Side-chain requirements of a minibinder directed at a pentatricopeptide repeat protein

The target is a pentatricopeptide repeat-containing protein from asterids, and the sequence studied may represent a single domain of it. The site is a largely helical surface on which hydrophobic side chains lie among polar and charged ones.

Target sequence: MVRNGFLPDVKNCNRILRLLRDRDLVGKAREVYEMMGPFGIKPTIVTYNTMLDSFCKEGNVQQALDLLLEMQRRGCHPNDVTFNVLINGLSKKGDFEEAKELIGIW

Starting sequence of the 82-residue minibinder: SLLRDSIDFKKDLERQLADLQGELARVLAAGGSPANRARAADLRRRIAVTQFLIKVATELIPTIRIARLRNGGSGDDDDAPN

The binder initially engages the site mainly through two helices. On the first, Phe9 lies against target Asn12, Arg15, Ile16 and Leu19. On the second, Val49, Phe52, Val56 and Leu60 cover hydrophobic target residues, while Glu59 forms a salt bridge with target Lys28. All structures and outcomes described here are computed, not measured. Every mutation is made in the binder, and each mutant is compared with its parent, the best design up to that point.

1. With Thr63Ile, the predicted interaction is essentially undisturbed. Binder Thr63, a loop residue, has no stable partner, whereas isoleucine reaches target Leu25. This hydrophobic contact is chemically reasonable but apparently too peripheral to matter, and the parent is retained.

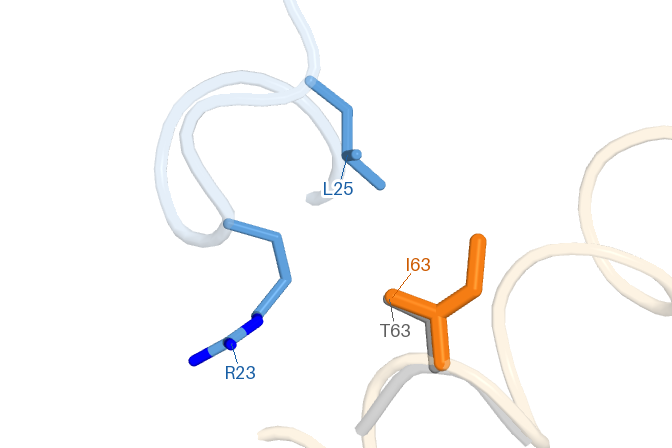
Thr63Ile is shown near target Arg23 and Leu25, with the old side chain in gray, the new one in orange and target residues in blue. Here and below, any dashes link polar atoms that lie close in one sampled model; the text follows the consensus of the predictions, so the two can differ.

2. Arg45Tyr+Arg46Leu is expected to weaken binding severely. In the parent's second helix, Arg45 grazes target Phe39, and Arg46 grazes target Gly5 and Asp9. The mutant cannot be placed reliably on the target and is discarded. Lost attraction to the acidic target Asp9 may contribute, but such marginal contacts do not explain so large an effect.

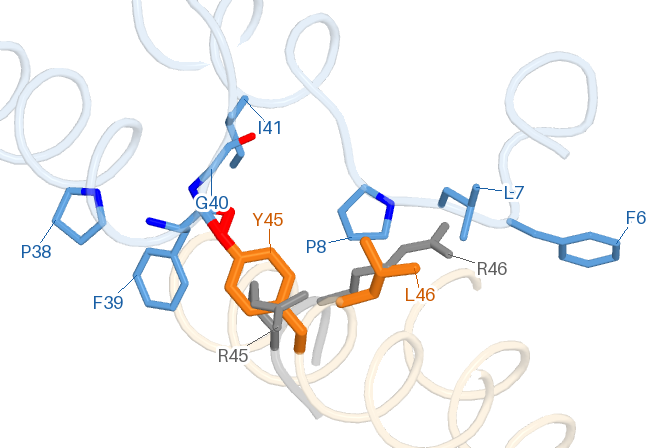
Arg45Tyr+Arg46Leu is shown with target Phe6, Leu7, Pro8, Pro38, Phe39, Gly40 and Ile41.

3. When Ala57Tyr is introduced into the parent, modelled binding declines sharply. Binder Ala57, on the second helix, just reaches target Ile16, and the mutant has no well-defined binding mode. The space that accommodates a methyl group probably cannot accept a phenolic ring, and alanine is kept.

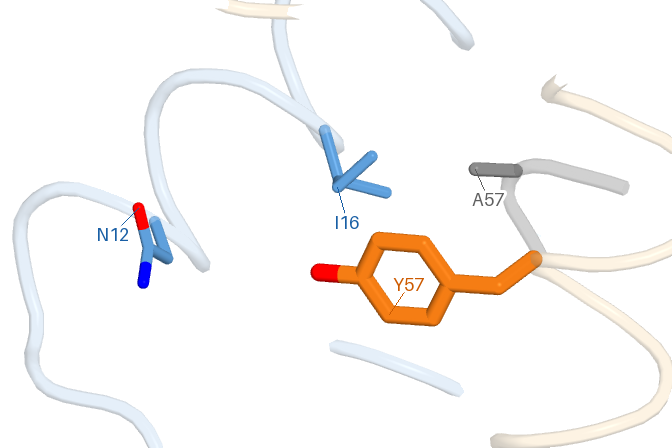
Ala57Tyr is shown with target Asn12 and Ile16.

4. For predicted binding, Phe52Met+Glu59Phe is detrimental. On the binder's second helix, Met52 keeps the phenylalanine's contact with target Met35 but loses target Val32. Binder Phe59 rests against target Lys28 without the glutamate's salt bridge, and binder Val56 loses contact with that lysine. Either reduced packing or the missing charge pair could be responsible, and neither mutation is adopted.

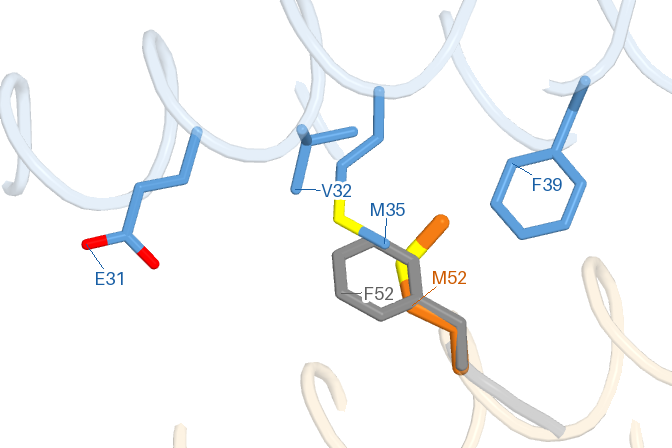
Phe52Met is shown with target Glu31, Val32, Met35 and Phe39.

5. Introducing Leu53Arg+Ile64Tyr greatly decreases the binder's computed affinity. In the parent, Leu53 on the second helix lies against target Asn12, and the loop residue Ile64 against target Arg23. The mutant yields no dependable complex and is set aside. A long, charged side chain within the interface is a plausible cause, although the tyrosine may also contribute.

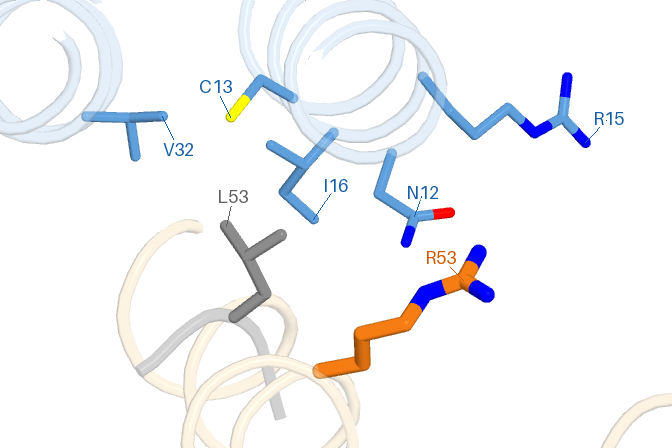
Leu53Arg, superimposed on the parent's pose, is shown with target Asn12, Cys13, Arg15, Ile16 and Val32.

6. Due to Glu59Lys, the predicted interaction is badly undermined. Binder Glu59 pairs with target Lys28, and reversing its charge leaves no credible bound arrangement. The likely reason is that an attraction becomes a repulsion between lysines. Glutamate stays in the parent.

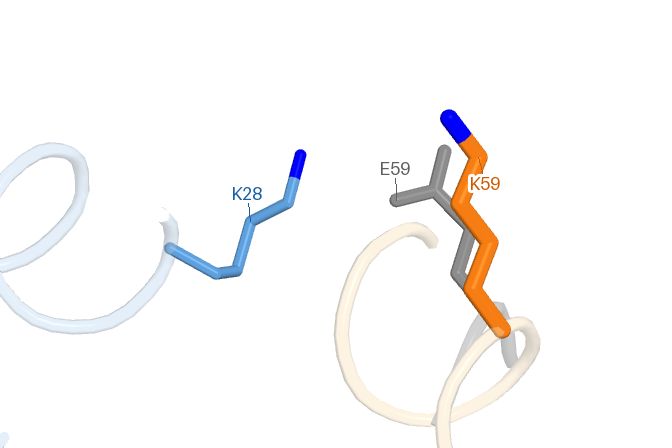
Glu59Lys is shown with target Lys28.

7. Asp5Glu+Lys11Asp is expected to improve binding. On the binder's first helix, Asp5 only brushes target Arg15 and Leu19, whereas the longer Glu5 settles against that leucine. Binder position 11 has no persistent target contact before or after, but neighbouring Asp12 gains a salt bridge with target Arg15. A more acidic helix may suit this basic region, although the same bridge appears with Thr63Ile without benefit. Neither mutation can be credited alone, and both pass into the new parent.

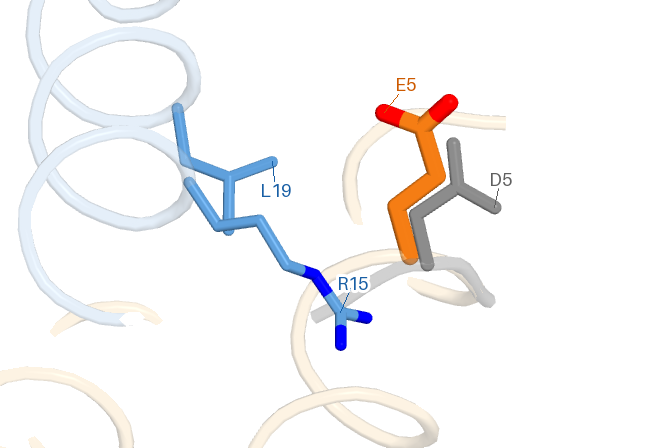
Asp5Glu is shown with target Arg15 and Leu19.

8. When Val56Thr is introduced into this parent, modelled binding holds steady. Binder Val56, on the second helix, touches target Ile16, Leu20, Lys28 and Val32, of which threonine retains Ile16 and Leu20. Its similar size and branched shape may preserve enough packing despite the polar hydroxyl. The parent keeps valine.

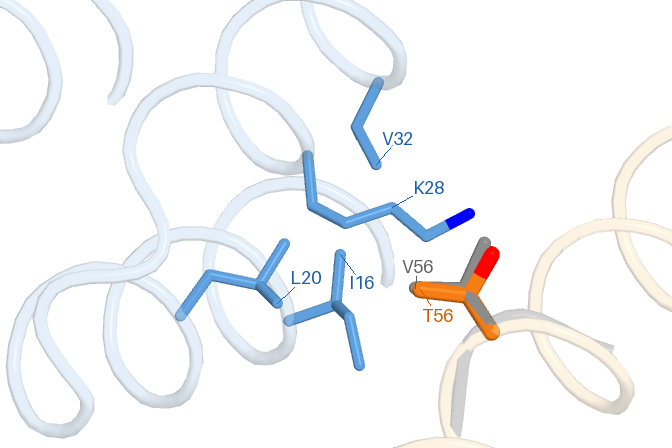
Val56Thr is shown with target Ile16, Leu20, Lys28 and Val32.

9. For predicted binding, Leu53Glu+Asn82Phe is highly detrimental. Binder Leu53 contacts target Asn12 and Cys13 in this parent, while the binder's terminal Asn82 has no stable partner. The mutant cannot be positioned with confidence and is rejected. Mutants bearing either charge at position 53 thus fare poorly, suggesting a need for a nonpolar residue, although each carries a second mutation.

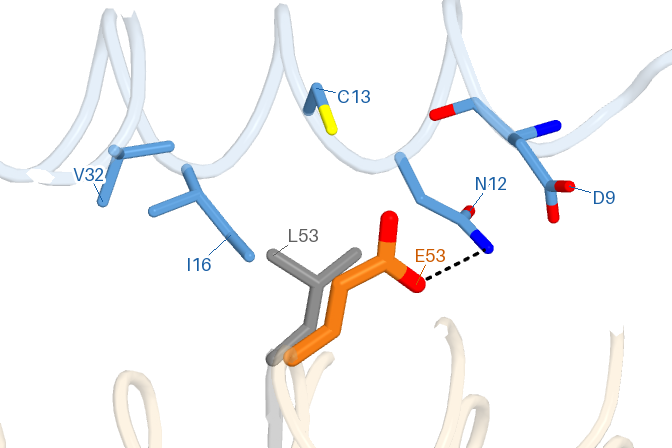
Leu53Glu is shown with target Asp9, Asn12, Cys13, Ile16 and Val32.

10. Introducing Pro81Asp leaves the binder's computed affinity about the same. Neither proline nor aspartate engages the target steadily from this position in the binder's tail, which probably explains why the added charge matters little. The mutation is not carried forward.

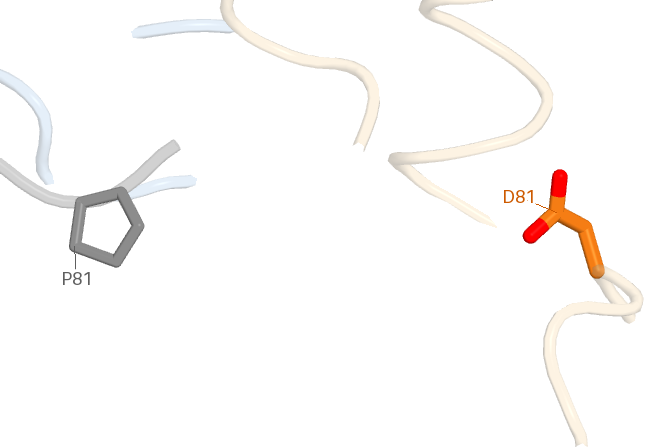
Pro81Asp is shown with the parent superimposed on the mutant's pose, and no target residue is near enough to be drawn.

11. Due to Leu20Lys, the predicted interaction is reinforced. Binder Leu20, on the first helix, makes no lasting target contact, whereas lysine lies against Phe6 in a target loop. Binder Glu23 and Leu43 also meet that ring, and binder Val49 gains contact with target Asp9. Lysine can offer an aromatic ring both a hydrocarbon stem and a positive charge, and may also be attracted by the nearby aspartate. The benefit probably reflects this extension of the interface, and the mutant becomes the parent.

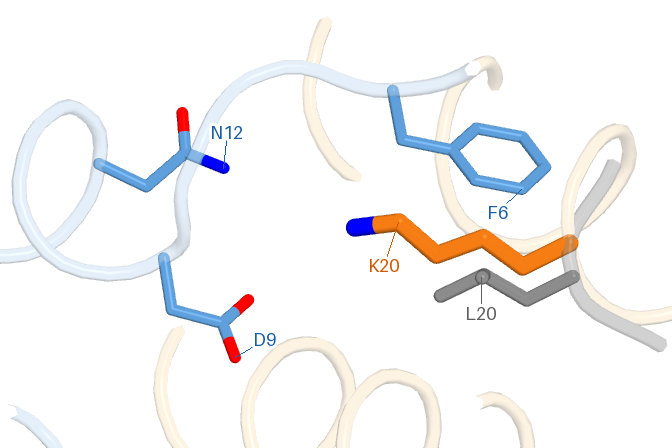
Leu20Lys is shown with target Phe6, Asp9 and Asn12.

12. Val56Thr, now in the parent containing Lys20, is expected to leave binding much as it is. Threonine again holds target Ile16 and Leu20 while releasing target Lys28 and Val32, and binder Arg45 now rests on target Phe39. The repeated result suggests that a small branched side chain suffices here, but valine is retained.

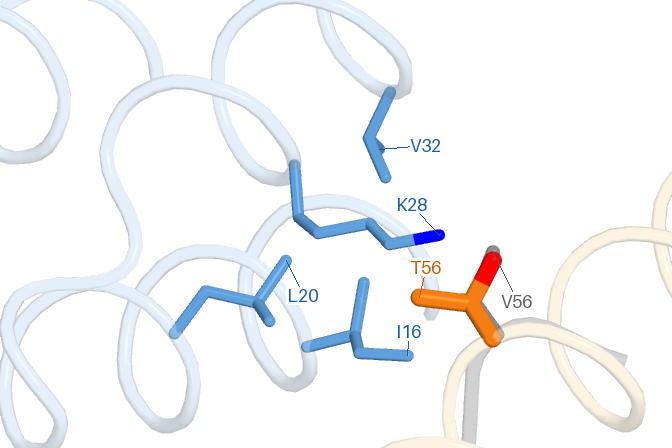
Val56Thr is shown among target Ile16, Leu20, Lys28 and Val32.

13. When Val49Met+Leu60Val is introduced into the parent, modelled binding declines. On the binder's second helix, Val49 contacts target Asp9, Phe39 and Ile41, of which methionine keeps only Phe39. Binder Leu60 contacts target Leu19, Leu20 and Arg23, with a backbone hydrogen bond to the arginine, whereas valine reaches only Leu19. The binder shifts, so that its Leu2 leaves target Asp22 and Arg23 and its Ser6 loses a hydrogen bond to that arginine. New salt bridges from binder Lys20 and Arg46 to target Asp9, and contact between binder Phe52 and target Glu31, apparently do not compensate. A poorer fit at either mutated position could be the cause, and the parent stands.

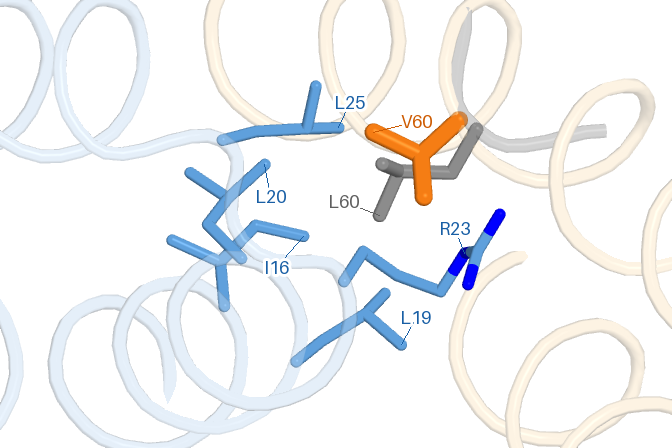
Leu60Val is shown with target Ile16, Leu19, Leu20, Arg23 and Leu25.

14. For predicted binding, Leu13Lys+Arg39Leu is strongly detrimental. On the binder's first helix, Lys13 keeps the leucine's contact with target Asn12 and adds a hydrogen bond to it, but brings a positive charge close to target Arg15. Binder Phe9 and Gln16 lose their respective packing and hydrogen bond with target Asn12, and binder Ser6 loses its bond to target Arg23. On the second helix, Arg39Leu removes a glancing contact with target Phe6. Binder Leu2 gains contact with target Leu19, and binder Thr63 and Ile64 with target Arg23, but repulsion and disruption around the asparagine plausibly outweigh these gains. The two mutations are not tested separately, and both are dropped.

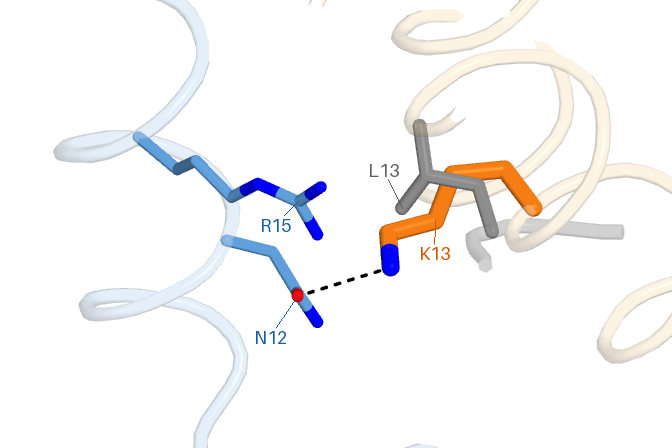
Leu13Lys is shown with target Asn12 and Arg15.

15. Introducing Leu60Phe leaves the binder's computed affinity essentially unchanged. The ring preserves contact with target Leu20 and exchanges packing against target Leu19 and Arg23 for target Leu25, while the backbone hydrogen bond to the arginine persists. Binder Ser6 loses its bond to target Arg23, and binder Val56 its contact with target Lys28. A larger hydrophobic residue therefore seems tolerated without advantage, and leucine remains.

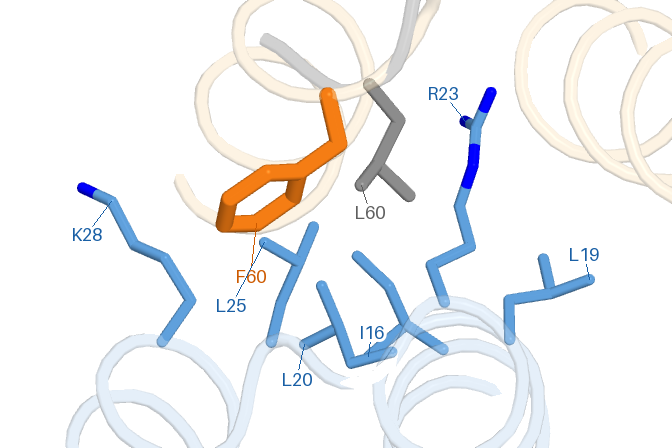
Leu60Phe is shown with target Ile16, Leu19, Leu20, Arg23, Leu25 and Lys28.

16. With Phe52Met alone, the predicted interaction is largely undisturbed. Methionine maintains the phenylalanine's contacts with target Met35 and Phe39 and gives up target Val32, so a flexible hydrophobic chain appears able to replace the ring. This points to Glu59Phe as the likelier liability in mutant 4, although the parents differ. Phenylalanine is kept.

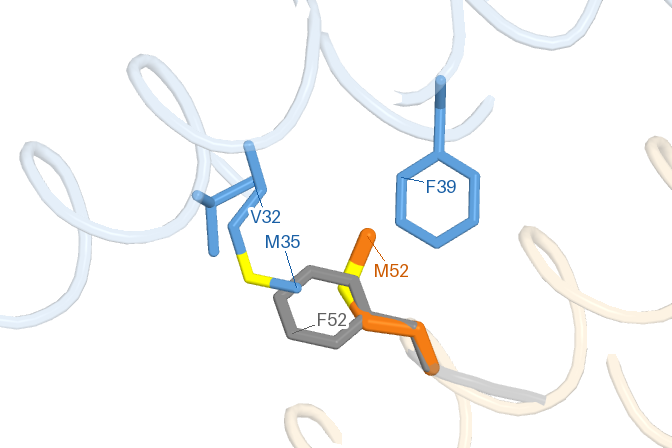
Phe52Met is shown with target Val32, Met35 and Phe39.

The best design overall is mutant 11, which carries Asp5Glu+Lys11Asp+Leu20Lys. It is predicted to bind better than the starting design, and its interface is modelled with confidence.

Final sequence: SLLRESIDFKDDLERQLADKQGELARVLAAGGSPANRARAADLRRRIAVTQFLIKVATELIPTIRIARLRNGGSGDDDDAPN

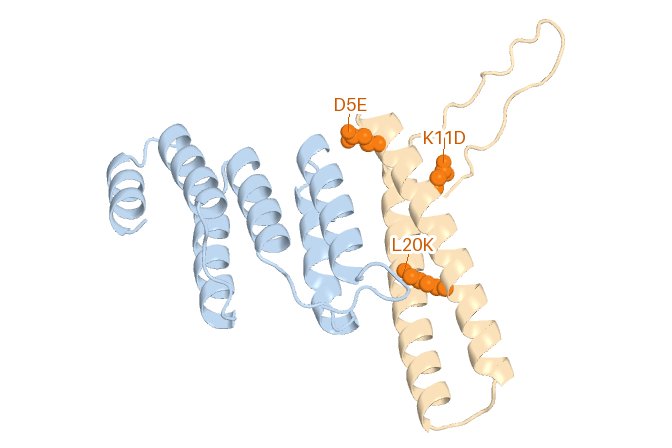
The final complex is shown with the target in pale blue, the binder in pale orange and the side chains introduced by Asp5Glu+Lys11Asp+Leu20Lys as orange spheres.

Taken together, the predictions favor a hydrophobic centre formed by binder Phe9, Leu13, Val49, Phe52, Leu53, Val56 and Leu60, covering the target from Leu19 and Leu20 across to Phe39 and Ile41. This centre allows some latitude, accepting methionine at binder position 52, threonine at 56 or phenylalanine at 60. Around it, the favored design has hydrogen bonds from binder Gln16 to target Asn12 and from binder Ser6 to target Arg23. The predictions also favor glutamate at binder position 59 opposite target Lys28, an acidic stretch of the first helix near target Arg15, and lysine at binder position 20 against target Phe6.

The clearest features to avoid in the binder, according to single mutants, are a positive charge at position 59 and a bulky ring at 57. Evidence from double mutants is less direct, but it argues against a charge at 53, lysine at 13, replacing Arg45 and Arg46 together, and lengthening residue 49 while shortening residue 60.